Target, a DUF771 domain-containing protein from Bacillaceae: MSKVWWSMQDLKERTGYSEDWLKENILLHPRYRQMLDLENGGFVYYPERKGERWCFIASQMEEFLQKHFRDIFTKKGDTHANQKPLVR

Starting antibody Fv, with heavy (HC) and light (LC) chains each numbered sequentially: VH: QVQLVQSGAEVKKPGSSVKVSCKASGGTPKYFVISWVRQAPGQGLEYLGWILVVIGLPKYNEKFKGRVTITADKSTSTAYMELSSLRSEDTAVYYCARLDVSVTGDDERQYWGQGTMVTVSS VL: DVVMTQSPLSLPVTLGQPASISCRSSQSLQDGNGINYLYWFQQRPGQSPRRLIYKGSNRVSGVPDRFSGSGSGTDFTLKISRVEAEDVGVYYCMQSMKSPPTFGQGTKLEIK

Structure prediction before any mutation:
């Protein structure tokens, strides 16, 4: 069976993007940062201390990526919108 | 019907520890957060921390990190808050509150337990 | 931590008259979509708190429409258009923009 939750490595493998890209364009982006946070009813555990790890509720993260695909990947003219994913 | 039932009142001596339970029932979703909040007599509300119950990942208010431990038992949908090195100023009603995980944010209701009075006296 | 400052701390009102409670935060509570992570709670005497308003201005289902939330960024207001006897209690604002969530000191509403 699929994992109940993803690590950052799982998210990178699933999406084909680097950790830095995912943080800048999704996880820490002002449009998504608060809605994704478990503290606000979202599905992402945001590490705050050294040694803490990211956790993504897998089913919810997958649904979010599918639902928001156009908004995330079609940003006006910035270099991140033109970058190709890493292998995968 | 969602219910959060907390363990009963406790009287403790300074320097000891207390562990309060909070059981969620009545249609508990797969993913939810239990937060812990306390209220000293005649005072306001103070946040202690929270836990994502199914995964057991806690977060803490830094003010309490050295003394508070929040855990969960996903099989019983129960969260626990343990406060150590008790002092008289820890005398308070301790509440748990549940917030459900949602992609859409449609479920903005928050459910509260009945409170657990913890009295610390010498 | 984000500091939440309520005023007034004590609010005697005449039955049927409006009431207004102010909450100011030490940092903006607004995200990139204009959503404010500011919440209002009511605690009636002897009861657990209950959420009245979520995300600045949205009433929780079952909360009477005489309650309204407004404001953005750092300044927020809870208004009760016509105070009723059951509105007696303490009102708290809370932010969840920055961890940990923090509460205002509370405003005690009483009928004079």
């Amino acid at each position: 069976m699929s994992k109940v939750w993803w690590s950052m490595q799982d998210l990178k493998e699933r999406t084909g993007y680097s950790e830095d890209w995912l943080k800048e364009n999704i996880l820490l982006h002002p449009r998504y940062r608060q809605m994704l946070d478990l503290e606000n009813g979202g599905f992402v555990y945001y590490p705050e201390r050294k040694g803490e790890r990211w956790c993504f509720i897998a089913s919810q993260m997958e649904e979010f990526l599918q639902k928001h695909f156009r908004d995330i990947f079609t940003k006006k003219g910035d270099t991140h919108a033109n970058q190709k994913p890493l292998v995968r | 019907q969602v219910q959060l039932v907390q363990s009963g009142a406790e009287v403790k001596k300074p320097g000891s520890s207390v562990k309060v339970s909070c059981k969620a029932s009545g249609g508990t979703p797969k993913y939810f957060v239990i937060s812990w909040v306390r209220q000293a007599p005649g005072q306001g509300l103070e946040y202690l921390g929270w836990i994502l119950v199914v995964i057991g990942l806690p977060k803490y208010n830094e003010k309490f990190k050295g003394r508070v431990t929040i855990t969960a038992d996903k099989s019983t949908s129960t969260a626990y808050m343990e406060l150590s090195s008790l002092r008289s100023e820890d005398t308070a009603v301790y509440y748990c509150a549940r917030l459900d995980v949602s992609v859409t944010g449609d479920d903005e209701r928050q459910y509260w337990g009945q409170g657990t009075m913890v009295t610390v006296s010498s | 931590d984000v500091v939440m400052t309520q005023s007034p701390l004590s609010l005697p009102v005449t039955l049927g008259q409006p009431a207004s409670i102010s909450c100011r935060s030490s940092q903006s509570l607004q995200d990139g979509n204009g959503i404010n992570y500011l919440y209002w709670f009511q605690q009636r005497p002897g009861q657990s708190p209950r959420r009245l308003i979520y995300k600045g201005s949205n009433r929780v289902s079952g909360v009477p429409d005489r309650f309204s939330g407004s404001g953005s960024g750092t300044d927020f207001t809870l208004k009760i258009s016509r105070v009723e006897a059951e509105d007696v209690g303490v009102y708290y604002c809370m932010q969840s923009m920055k961890s940990p969530p923090t509460f205002g000191q509370g405003t005690k509403l009483e009928i004079k």

All structures and effects on binding were computational predictions, not measurements.

## Candidate 1

With HC I55V + HC S102D + LC D31R, predicted binding fell sharply below that of the starting design, the first incumbent. HC I55 had rested against target W5, HC S102 had shared a backbone hydrogen bond with target G41, and LC D31 had grazed target P30, R31 and Q34. The variant could not be placed reliably, so repulsion between the new arginine and target R31 remained conjecture.

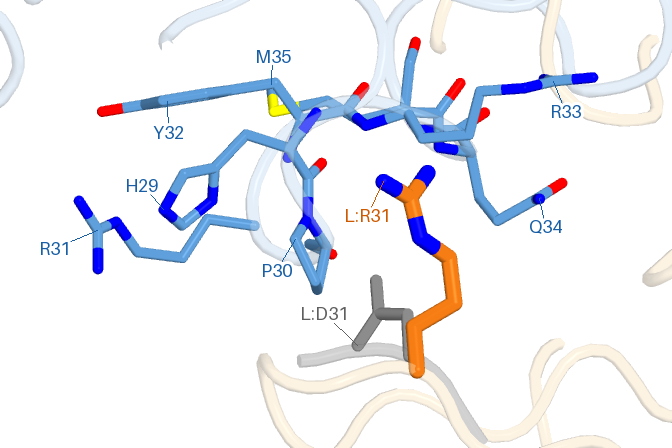
LC D31R overlaid on the earlier pose near target P30, R31 and Q34, with the old side chain gray, the new orange and target residues blue. Each close-up shows one of several predicted models, with close polar atoms joined by dashes; a bond that most other predictions lack is treated as absent in the text.

## Candidate 2

The binder with HC V103R + LC Q30V + LC P101K was predicted to outbind the incumbent by a wide margin and replaced it. Where proline had only touched target E39, LC K101 also hydrogen-bonded to its backbone. LC S99 gained a hydrogen bond to the same glutamate, and HC K59 a salt bridge to target E52. HC R103 kept target Q60 but lost F43, while LC position 30 stayed off the interface. The added polar contacts plausibly explained the gain, although no mutation was isolated.

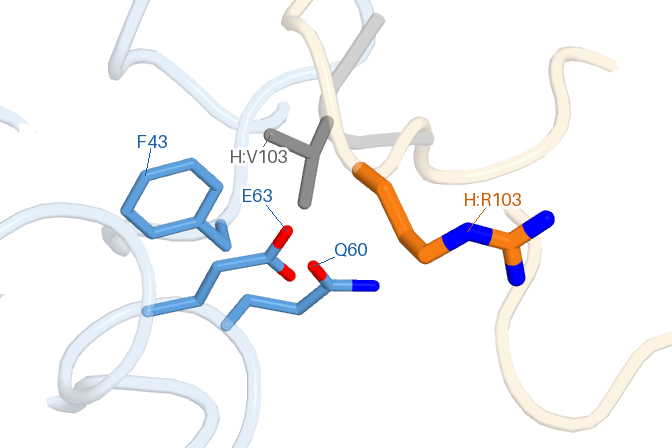
HC V103R beside target F43, Q60 and E63.

## Candidate 3

HC K30E + HC R103V + HC D107N was predicted to weaken binding. The valine regained target F43 and formed a backbone hydrogen bond with G41. HC E30 brushed target W5, and HC N107 lost a marginal contact with target N40. The recently gained bonds from HC K59 and LC S99 disappeared, possibly outweighing the valine's contacts.

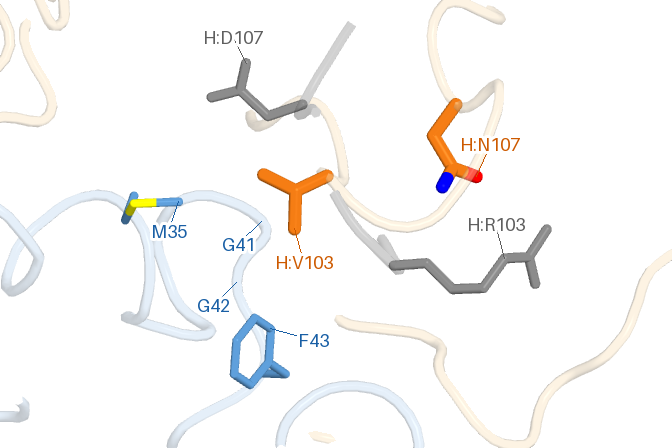
HC R103V + HC D107N near target G41, G42 and F43, with the old binder overlaid on the new pose.

## Candidate 4

The sequence containing HC L57V + HC L99Y + HC D100Q was modelled as binding far more loosely. HC L57 had covered target Y45 and C55, HC L99 had lain against target N40 and G41, and HC D100 had skimmed that glycine. Tyrosine may have crowded this loop, but no dependable pose emerged to show it.

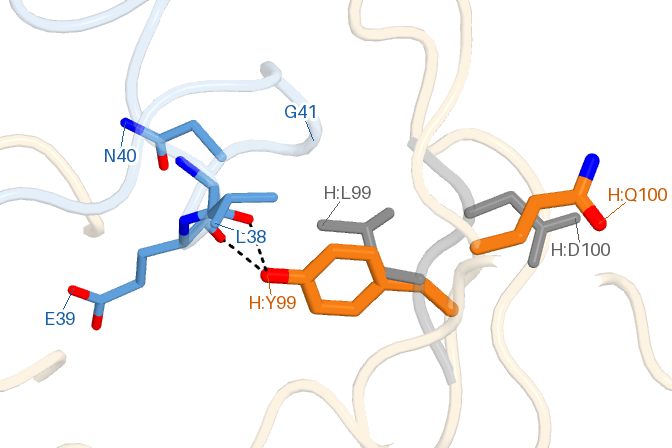
HC L99Y + HC D100Q beside target L38, E39, N40 and G41.

## Candidate 5

In predicted binding, HC Y31L + LC S96T + LC M97S underperformed the incumbent. HC L31 retained target V4 and I57 but not W5. LC T96 still hydrogen-bonded to target N40, though no longer through its backbone, and LC S97 exchanged packing against target Q34 for hydrogen bonding. HC L52 and L99 also lost contacts along target L38–G41, suggesting that new polar bonds did not compensate for looser packing.

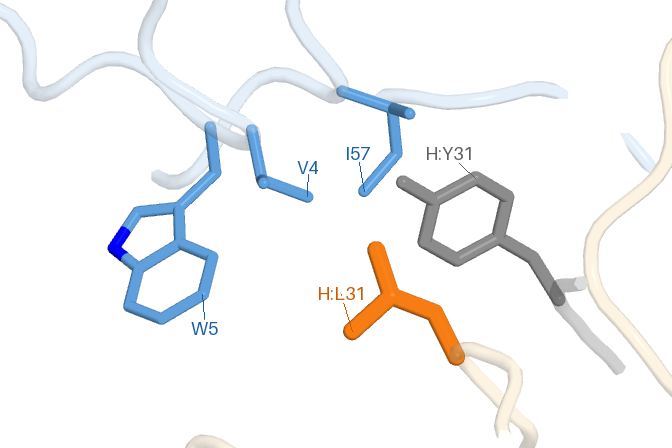
HC Y31L beside target V4, W5 and I57.

## Candidate 6

With HC W50Y + HC L57V + LC G32A, computed binding dropped steeply. The smaller HC Y50 kept target E39 but lost L38 and Y45, and HC V57 no longer reached target C55. LC A32 touched target P30 without glycine's backbone hydrogen bond, and HC P58 lost its bond to target Y45. Reduced nonpolar coverage and lost backbone bonds probably both contributed.

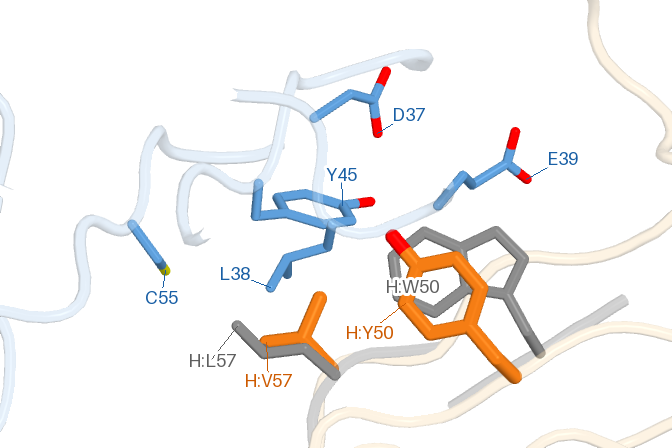
HC W50Y + HC L57V near target L38, E39, Y45 and C55.

## Candidate 7

The binder with HC Y31D + HC S102G + HC R103I roughly matched the incumbent in predicted binding and was not retained. HC D31 gave up target V4, W5 and I57, and HC I103 left target Q60. However, HC G102 bonded to the backbone of target G42 as well as G41, and HC V101 reached target L38. Glycine's flexibility may have allowed a fit that offset the losses.

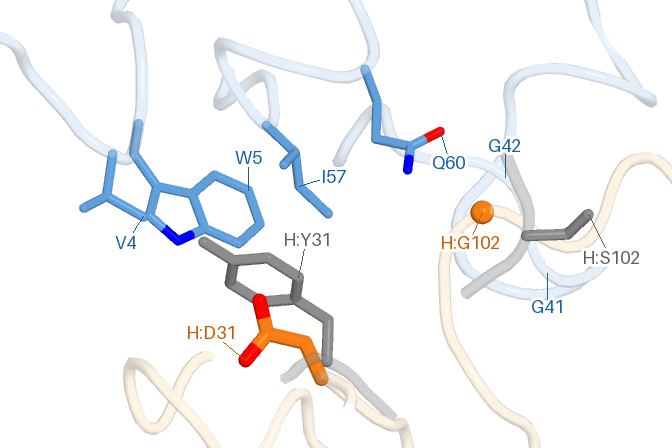
HC S102G + HC Y31D near target V4, W5, G41, G42 and I57.

## Candidate 8

HC L99D + LC I35V + LC S96R was predicted to reduce binding. HC D99 lost the leucine's contacts with target N40 and G41, while LC position 35 remained uninvolved. LC R96 traded hydrogen bonds to target N40 for one to the E39 backbone. Although LC K101 gained a salt bridge with target E39, the losses around N40 apparently mattered more.

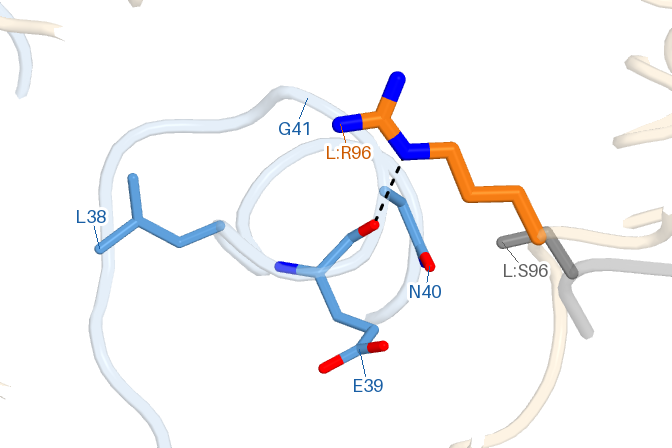
LC S96R beside target L38, E39, N40 and G41.

## Candidate 9

The sequence containing HC L57M + LC Y37S + LC S99K was expected to bind much less tightly. Methionine preserved the leucine's contacts, but LC S37 lost the ring's packing against target Q34 and N40. LC K99 replaced a hydrogen bond with salt bridges to target D37, E39 and E48, while approaching the positively charged target R33. That repulsion and the missing ring may have outweighed the new ion pairs.

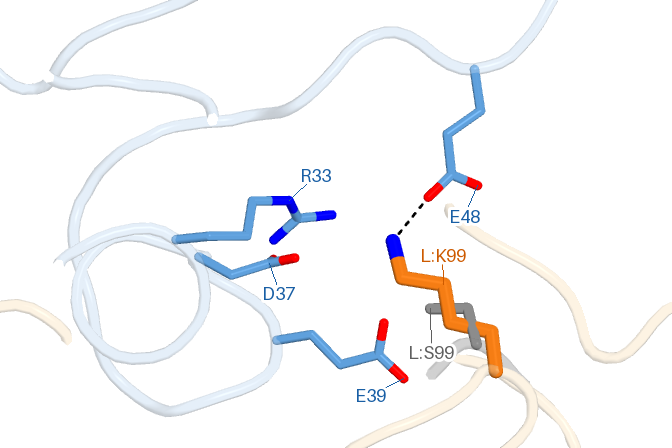
LC S99K among target R33, D37, E39 and E48.

## Candidate 10

The HC P29S + HC R103V + HC Q110E variant outperformed the incumbent in predicted binding and was carried forward. Arginine had contacted only target Q60, whereas HC V103 hydrogen-bonded to it through the backbone and nestled against target Q60, E63 and F64. A compact nonpolar side chain seemed to suit this helix. Yet the same reversion had sat differently in the weaker candidate 3, so the accompanying mutations, neither in steady contact with the target, may have helped indirectly.

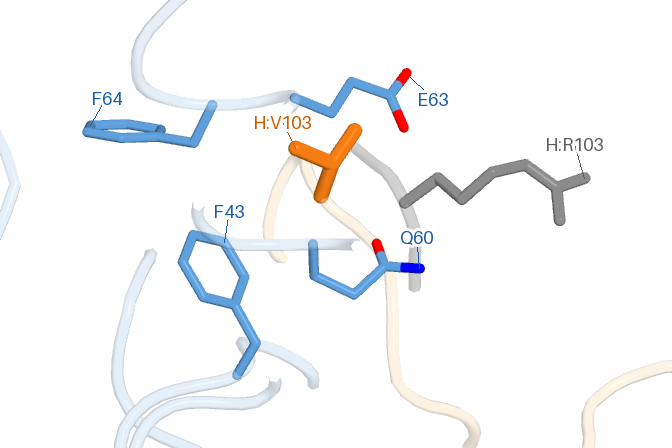
HC R103V beside target F43, Q60, E63 and F64.

## Candidate 11

With HC Y31M + HC K59F + HC D106Y, predicted binding declined greatly. HC K59 had leaned on target Y45, hydrogen-bonded to the Y46 backbone and paired with E48 and E52. Phenylalanine, lacking both charge and a side-chain donor, merely touched target E48, a likely source of the decline. HC M31 also drew back from target V4 and I57, while HC position 106 stayed peripheral.

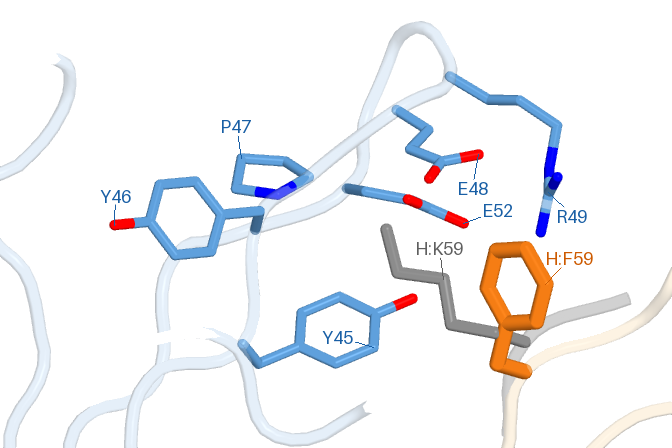
HC K59F near target Y45, Y46, E48 and E52.

## Candidate 12

The binder with HC Y31M + HC S102Q + LC Y37Q was predicted to fall far short of the incumbent. HC M31 shifted from target V4 and I57 to W5, and HC Q102 preserved the backbone bond to target G41. LC Q37 kept target Q34 but lost N40, as did HC L99, again suggesting that coverage of this asparagine mattered.

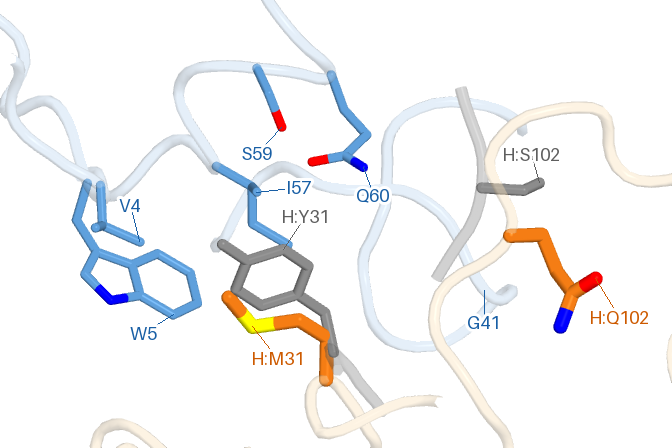
HC Y31M + HC S102Q near target V4, W5, G41 and I57.

## Candidate 13

In the computational screen, HC V33T + LC D31G + LC Y37F weakened predicted binding. The more polar HC T33 only grazed target L38, against which valine had packed, and LC G31 lost faint contacts with target R31 and Q34. LC F37 retained the ring's contacts with target Q34 and N40. These modest changes did not clearly explain the result.

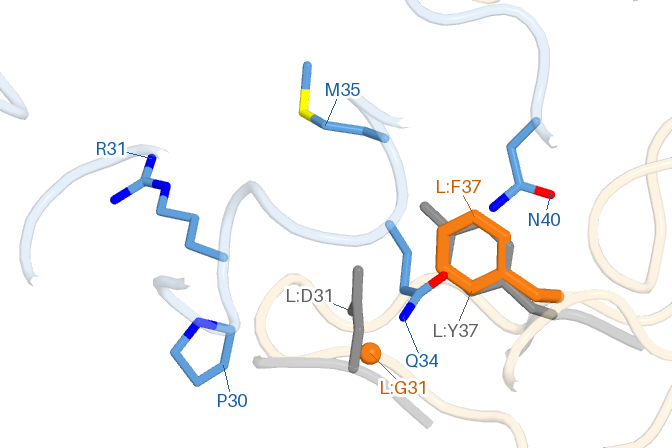
LC Y37F + LC D31G near target P30, R31, Q34 and N40.

## Candidate 14

The sequence containing HC L52K + HC L57I + HC S102N was computed to bind far more weakly. HC L52 had contacted target W5 and L38, HC L57 target Y45 and C55, and HC S102 the target G41 backbone. Burying lysine against a nonpolar patch was plausibly costly, but the pose was too uncertain to assign new contacts.

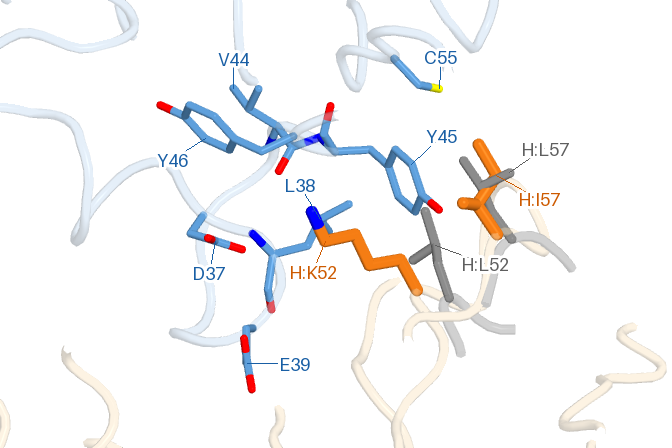
HC L52K + HC L57I overlaid on the earlier pose near target L38, Y45 and C55.

## Candidate 15

Modelled binding of HC P58A + LC N33T + LC S99T lagged far behind the incumbent's. HC A58 lost the backbone hydrogen bond to target Y45, perhaps because proline had held the loop in shape. LC T33 touched target R31 without asparagine's hydrogen bonds. LC T99 stayed bonded to target E39, but HC K59 lost its salt bridge to target E52.

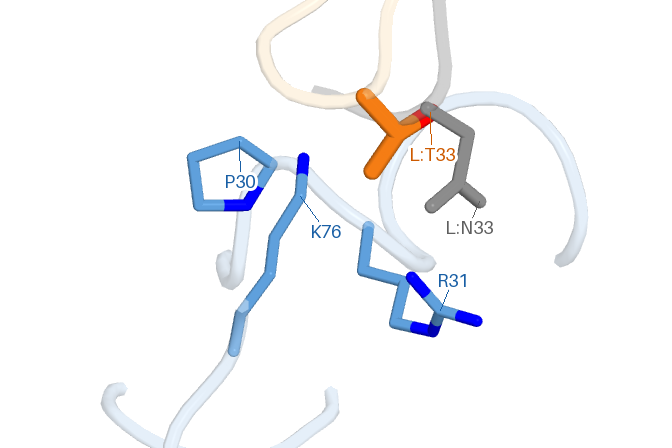
LC N33T beside target P30, R31 and K76.

## Candidate 16

With HC L52G + HC L99M + LC G32K, predicted binding went down sharply. HC G52 had no side chain to reach target W5 and L38, and LC K32 lacked the backbone bond to target P30, although HC M99 preserved the leucine's contacts. The pose shifted and salt bridges to target R49 and E52 were lost, suggesting that the missing contacts had helped orient the binder.

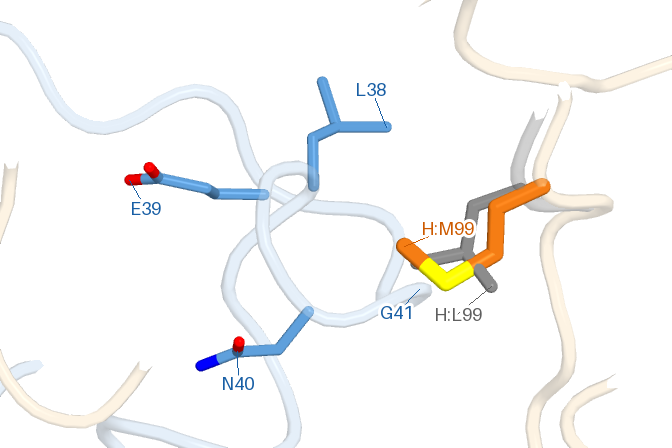
HC L99M beside target L38, E39, N40 and G41.

## Final design

Candidate 10 was the best overall: VH: QVQLVQSGAEVKKPGSSVKVSCKASGGTSKYFVISWVRQAPGQGLEYLGWILVVIGLPKYNEKFKGRVTITADKSTSTAYMELSSLRSEDTAVYYCARLDVSVTGDDEREYWGQGTMVTVSS VL: DVVMTQSPLSLPVTLGQPASISCRSSQSLVDGNGINYLYWFQQRPGQSPRRLIYKGSNRVSGVPDRFSGSGSGTDFTLKISRVEAEDVGVYYCMQSMKSPKTFGQGTKLEIK

It carried HC P29S + HC Q110E + LC Q30V + LC P101K, with HC position 103 back at valine. Its interface was confidently modelled, and its predicted binding far exceeded that of the starting design.

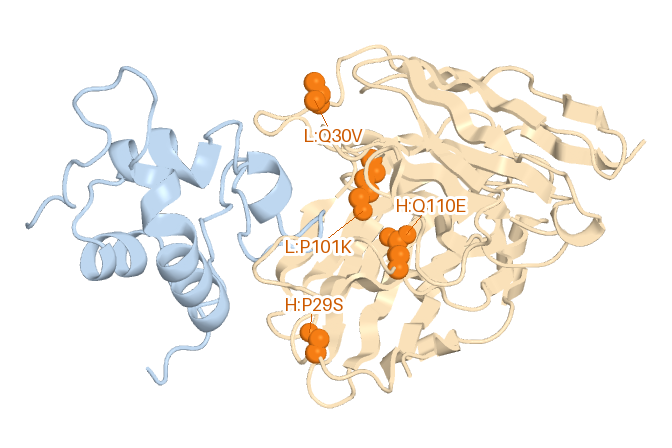
The final complex, with the target pale blue, the binder pale orange and side chains differing from the start as orange spheres.

## Target preferences

Because mutations came in groups, preferences at single positions were inferred. The predictions favored hydrogen-bond donors around target E39 (HC Y47, LC S99 and LC K101), with target N40 enclosed by small polar LC S96, aromatic LC Y37 and nonpolar HC L99. They also favored bulky hydrophobic side chains at HC W50, L52 and L57 over target W5, L38, Y45 and C55. Complementary charges paired HC K59 with target E48 and E52, and HC E62 with target R49.

Hydrogen bonding appeared best served by HC P58, LC G32, LC N33 and a small residue at HC position 102, whereas HC positions 31 and 103 tolerated some change. The predictions disfavored candidates that shrank or charged the central hydrophobic residues, removed the HC K59 charge or loosened the packing around target N40, even when they added salt bridges nearby.